A nanobody against PqqD, replacement by replacement

A tryptophan on a helix is the landmark of this site, with three side chains of the starting nanobody resting against it. The target is coenzyme PQQ synthesis protein D (PqqD) from Actinomycetes. All structures and outcomes here are computed predictions, not laboratory measurements.

Target sequence: MPVRPVPGVKVTVSQNGRLQLFSTLTEKRFECNGVGTAIWIALRQHDGKTGAAATMLADLWRTDPDNTLADIEMWVDELTDAGLLHTES

Starting nanobody: QVQLQESGGGLVQPGGSLRLSCAASGFDFRNVSDSWVRQAPGEGREWVSSIVTVGDTTYYADSVKGRFTIARDNVKNTLYLLMDSLKSDDTAVYYCAREYVPGFGRESWGQGTQVTVSS

Numbering is sequential along each chain rather than by an antibody scheme. At the start, binder Arg30, Val32 and Val101 surround that tryptophan, target Trp61. Binder Val54 lies on target Ala38, Ile41 and Leu60, while binder Glu99 and Glu107 pair with target Arg18. Each mutant is made from, and compared with, the current lead, initially this design.

Mutant 1. The CDR1 pair p.Val32Lys/p.Ser33Tyr comes out behind in the prediction. Binder Val32 sits against target Gly34, Val35 and Trp61, while Ser33 only grazes target Arg18. The mutant cannot be placed reliably. A charge in that nonpolar spot is a plausible cause, but the bulky tyrosine could also contribute.

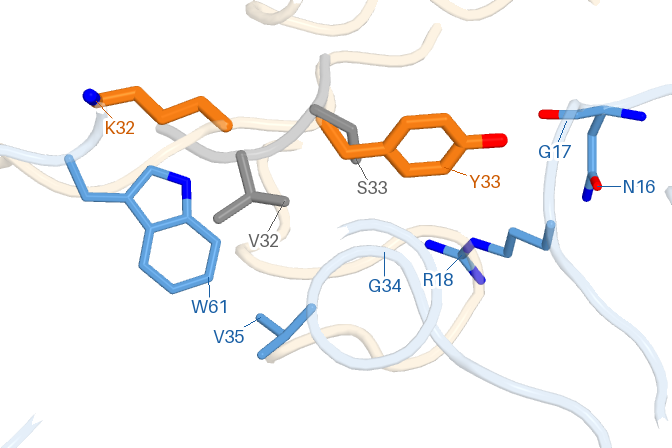
The p.Val32Lys/p.Ser33Tyr mutant is laid onto the earlier pose, with old side chains gray, new ones orange and target residues, including Arg18, Val35 and Trp61, blue. The close-ups each come from a single predicted structure, whose polar contacts are dashed; the discussion ignores those that don't recur across predictions.

Mutant 2. Also in CDR1, p.Phe29Met/p.Asn31Ala is predicted to boost binding and becomes the current lead. Position 29 has no lasting target contact either way, and Ala31 just brushes target Trp61. Elsewhere, binder Val54 gains target Ala42 and Met56, while binder Glu99 loses contacts, including its salt bridge. Neither replacement can be credited alone.

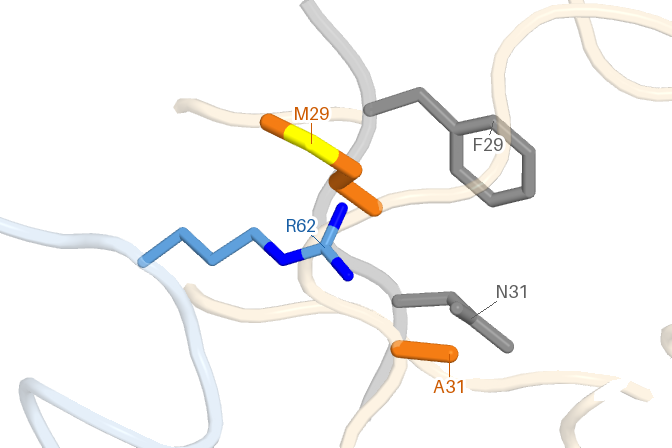
The p.Phe29Met/p.Asn31Ala pair is shown with target Arg62.

Mutant 3. In CDR3, p.Glu99Asp is far inferior by the score. The glutamate hydrogen-bonds to the backbone of target Gly34, and with aspartate no dependable pose emerges. The charge is unchanged but the side chain is one carbon shorter, so reach probably matters.

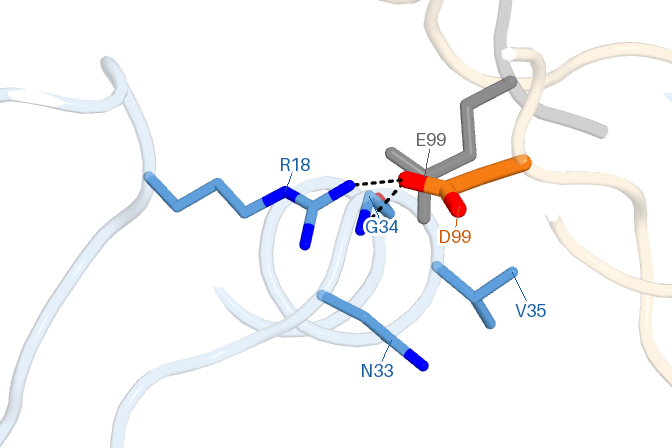
Target Arg18, Asn33, Gly34 and Val35 are drawn with p.Glu99Asp.

Mutant 4. With p.Val101Pro in CDR3, the nanobody is predicted to bind better, and the proline is carried forward. It keeps the valine's contact with target Trp61 and adds Thr63, while binder Pro102 now reaches target Asp71. Consecutive prolines may stiffen the loop in a suitable shape.

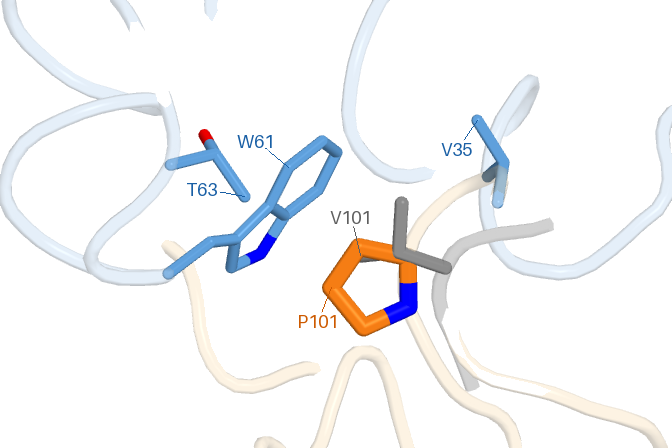
The p.Val101Pro replacement appears with target Val35, Trp61 and Thr63.

Mutant 5. The replacement p.Glu99His comes out far behind in the prediction. In the current lead, Glu99 again pairs with target Arg18, besides bonding to the Gly34 backbone. Histidine, mostly neutral and differently shaped, presumably cannot do both, and the pose becomes uncertain.

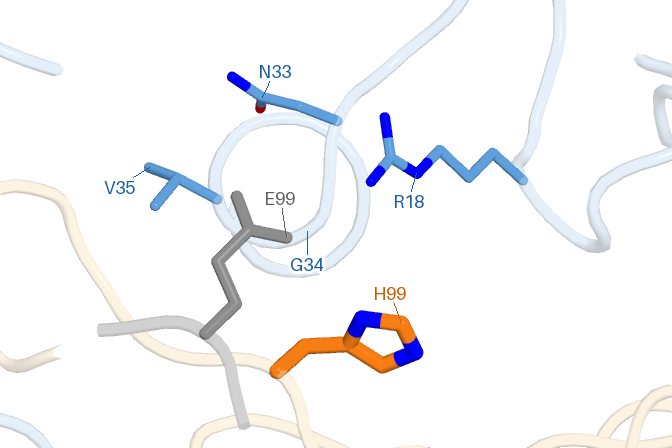
The p.Glu99His replacement is shown with target Arg18, Asn33, Gly34 and Val35.

Mutant 6. In CDR1, p.Arg30Tyr is about level by the score and is not kept. The arginine leans on target Trp61, close to the like charge of target Arg62. Tyrosine touches both and hydrogen-bonds to Arg62, and binder Pro102 gains Trp61, yet these additions bring no net advantage.

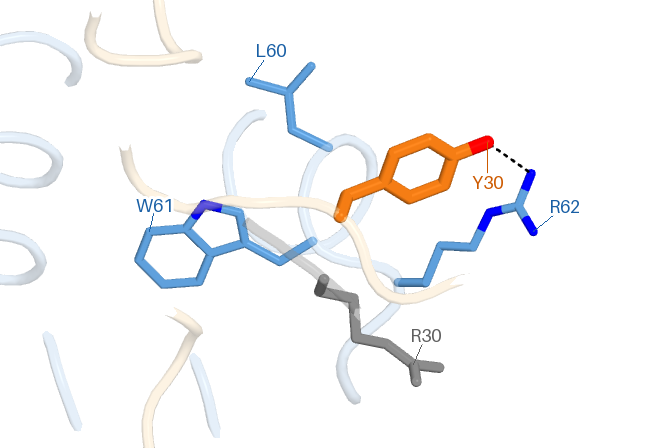
Target Leu60, Trp61 and Arg62 accompany p.Arg30Tyr.

Mutant 7. Together, p.Val32Leu/p.Phe104Ile are predicted to diminish binding sharply. Binder Val32 fits against target Gly34, Val35 and Trp61, and Phe104 in CDR3 rests on target Thr63. The mutant has no convincing pose. Both replacements remain hydrophobic, which suggests a problem of shape at one position or both.

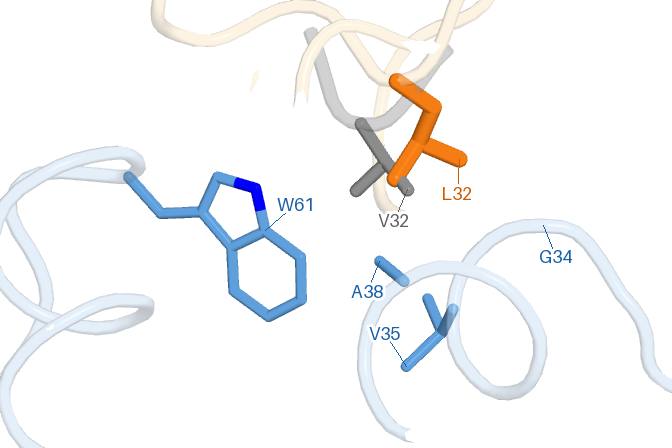
The p.Val32Leu replacement is drawn with target Gly34, Val35, Ala38 and Trp61.

Mutant 8. The CDR1 combination p.Ala31Gly/p.Ser33Thr is inferior by the score. Glycine gives up a faint contact with target Trp61, and threonine skims target Gly34 just as serine does. The contacts explain little, though glycine might loosen the loop.

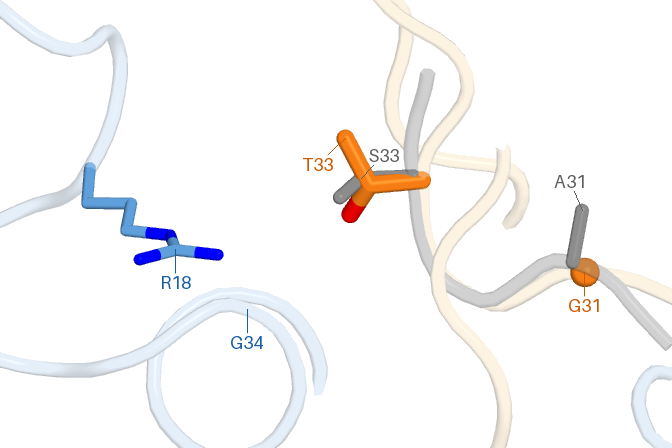
The p.Ala31Gly/p.Ser33Thr pair appears with target Arg18 and Gly34.

Mutant 9. Combining p.Arg30Tyr/p.Phe104Tyr leaves predicted binding about the same, so the current lead stands. Binder Tyr30 repeats its contacts from mutant 6, and Tyr104 lies on target Thr63 as the phenylalanine does. The added hydroxyl at 104 seems to be tolerated.

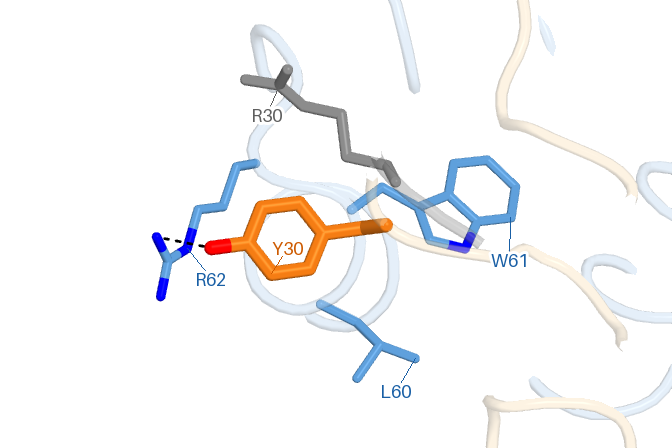
The p.Arg30Tyr replacement is shown with target Leu60, Trp61 and Arg62.

Mutant 10. In CDR2, p.Tyr59Asn roughly ties in the prediction and is not adopted. Tyrosine covers target Val13 and Leu19, whereas asparagine reaches only Val13, and framework Trp47 loses its own contact with that valine. This part of the packing appears to contribute little.

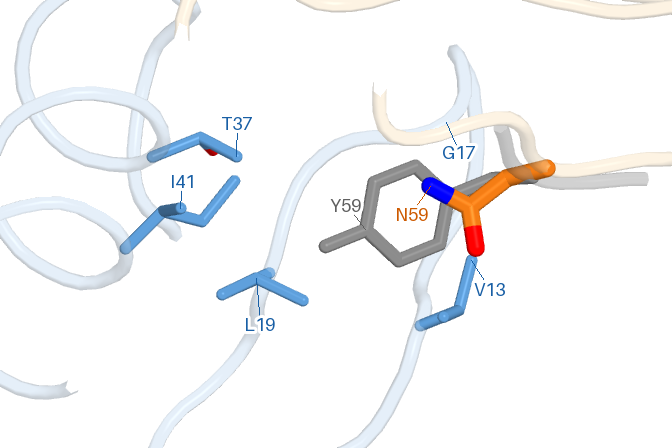
Target Val13, Gly17, Leu19, Thr37 and Ile41 are drawn with p.Tyr59Asn.

Mutant 11. With p.Val32Ile/p.Val54Trp, the nanobody is predicted to bind far worse. Ile32 retains the valine's partners. In CDR2, however, Val54 nestles among target Ala38, Ile41, Met56, Leu57 and Leu60, and tryptophan keeps only Leu60. The pose shifts, bringing binder Tyr59 and Asp62 onto target residues Gln15 to Gly17. The indole is probably too large for this hollow between helices, although the two replacements are not tested separately.

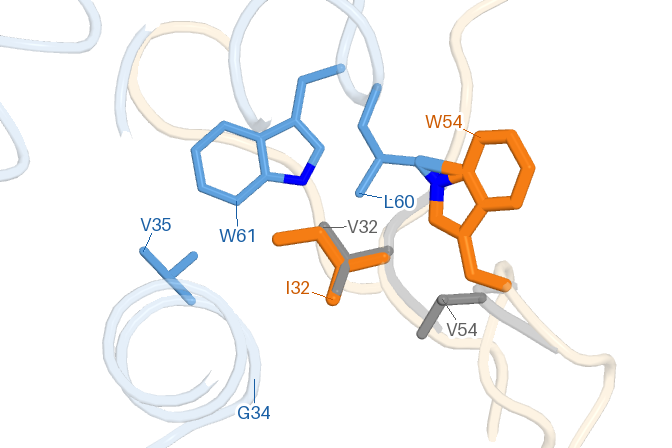
The p.Val32Ile/p.Val54Trp pair appears with target Gly34, Val35, Leu60 and Trp61, the old binder laid onto the new pose.

Mutant 12. The charge reversal p.Arg30Asp comes out behind in the prediction. Aspartate stays on target Trp61 and turns the like-charge encounter with Arg62 into a salt bridge, while binder Pro102 gains Trp61. These contacts look favorable and do not account for the result.

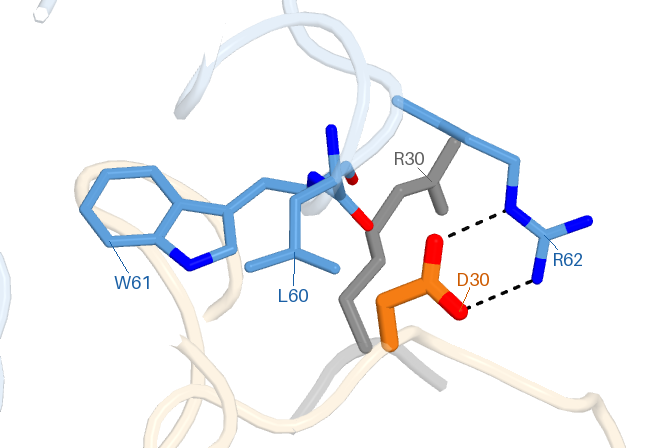
The p.Arg30Asp replacement is drawn with target Leu60, Trp61 and Arg62.

Mutant 13. The pair p.Ala31Arg/p.Thr57Val is predicted to diminish binding. Arginine, like alanine, hardly meets target Trp61, and in CDR2 valine loses the threonine's contact with target Ile41. Either that loss or the larger, charged residue at 31 could be responsible.

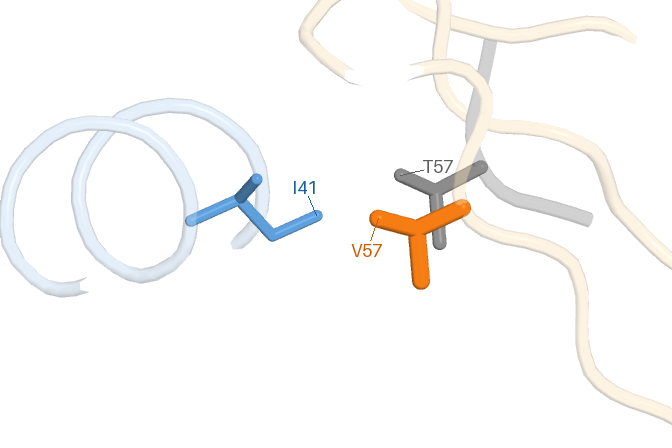
Target Ile41 is shown with p.Thr57Val.

Mutant 14. The combination p.Arg30Trp/p.Glu99Leu is far inferior by the score. Binder Arg30 lies on target Trp61 and Glu99 holds target Arg18 and Gly34, but the mutant finds no trustworthy pose. A leucine side chain can form neither salt bridge nor hydrogen bond, and mutants 3 and 5 make position 99 the likelier cause.

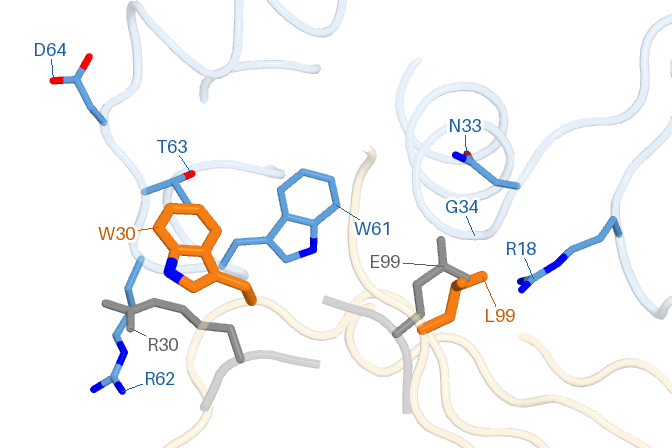
The p.Arg30Trp/p.Glu99Leu mutant is laid onto the earlier pose, with target residues including Arg18, Gly34, Trp61 and Arg62.

Mutant 15. With p.Arg30Met, predicted binding is essentially unchanged, and arginine stays. Methionine keeps target Trp61 and lies against Arg62 without repulsion, and binder Pro102 again gains Trp61. The like charges apparently cost little.

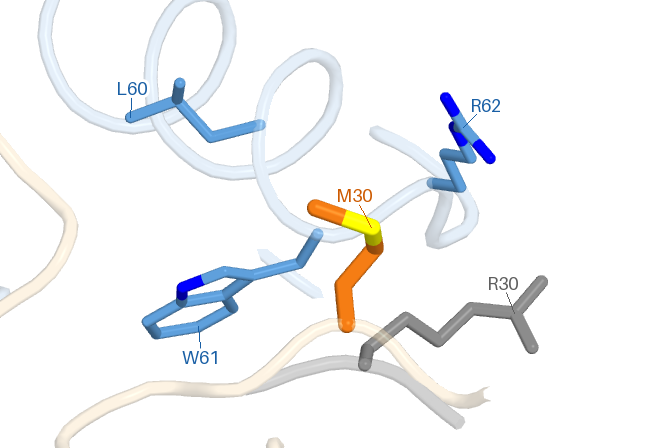
Target Leu60, Trp61 and Arg62 accompany p.Arg30Met.

Mutant 16. The single replacement p.Ala31Leu comes out far behind in the prediction. Both side chains merely brush target Trp61, and binder Pro102 loses target Asp71, which hardly explains so large a drop. Since the mutants carrying glycine or arginine here also trail, alanine may suit the shape of CDR1 itself.

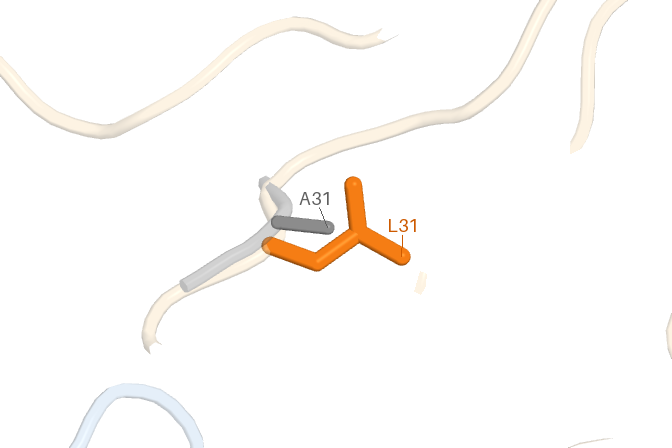
The p.Ala31Leu replacement is shown with no target residue near enough to draw.

Mutant 17. In CDR2, p.Val52Tyr is predicted to boost binding greatly and becomes the current lead. Valine touches target Ala38 and Ile41. Tyrosine keeps both, extends along that helix to Gly34 and Thr37, and hydrogen-bonds to the backbone of target Gly17. The ring likely fills spare room while its hydroxyl ties it to the strand, outweighing the lost contact between binder Pro102 and target Asp71.

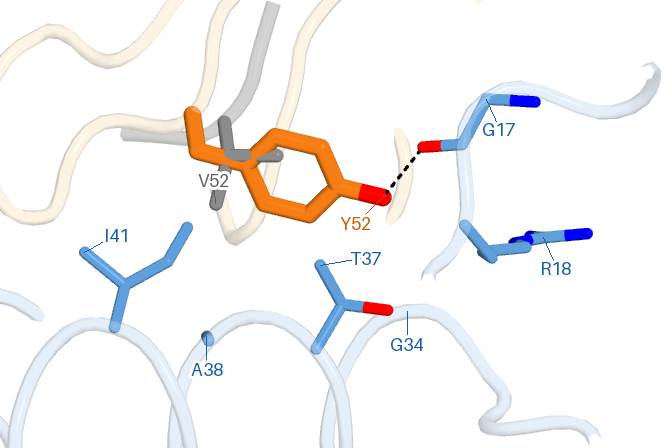
The p.Val52Tyr replacement appears with target Gly17, Gly34, Thr37, Ala38 and Ile41.

Mutant 18. With p.Tyr52Arg/p.Thr57Ala, the nanobody is predicted to bind far worse. It adopts a different pose, in which Arg52 pairs with target Asp71, all the tyrosine's contacts are gone, and position 57 no longer holds target Ile41. A charge probably suits the tyrosine's largely nonpolar site poorly, though the alanine may share the blame.

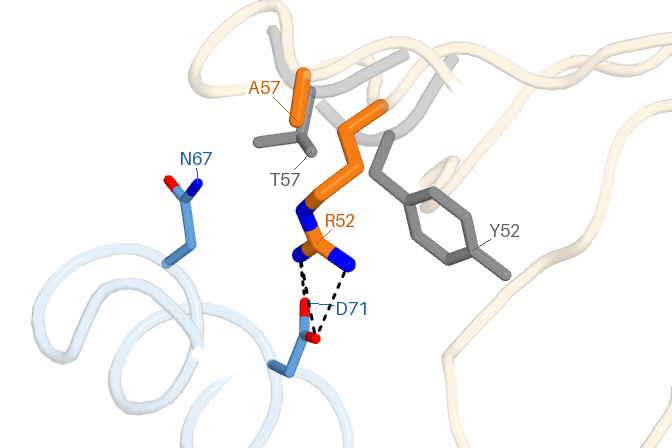
The p.Tyr52Arg/p.Thr57Ala pair appears with target Asn67 and Asp71, the old binder laid onto the new pose.

The best design overall is mutant 17, which carries p.Phe29Met/p.Asn31Ala/p.Val52Tyr/p.Val101Pro. It comes out far ahead of the start in the prediction, with a confidently modelled interface.

Final nanobody: QVQLQESGGGLVQPGGSLRLSCAASGFDMRAVSDSWVRQAPGEGREWVSSIYTVGDTTYYADSVKGRFTIARDNVKNTLYLLMDSLKSDDTAVYYCAREYPPGFGRESWGQGTQVTVSS

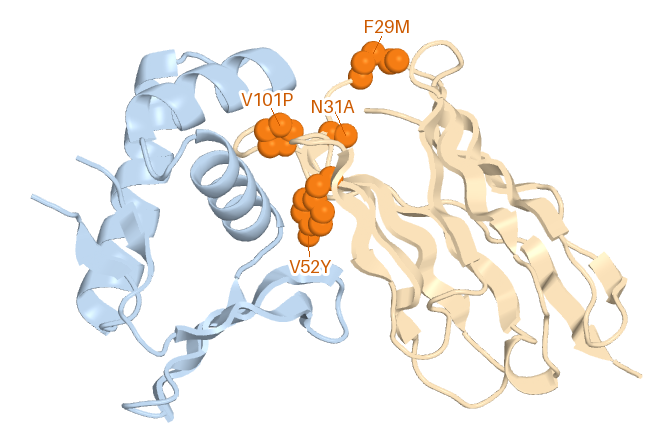
The whole final complex is shown with the target pale blue, the binder pale orange and side chains that differ from the start as orange spheres.

The predictions favor a binder that fits closely against the target helix running from Gly34 to Ala42 and against Trp61. That means tyrosine at binder position 52, spanning helix and strand, and compact valines at 32 and 54. They also favor glutamate at 99, within reach of target Arg18, proline at 101 on target Trp61, and alanine at 31, which enters together with Met29.

Binder positions 30, 59 and 104 accept some alternatives without predicted gain. The changes to avoid are aspartate at 30, leucine at 31 and giving up Glu99. On the less direct evidence of paired replacements, the predictions also disfavor larger side chains at 32 or 54, arginine at 52, and replacing Ser33 or Thr57.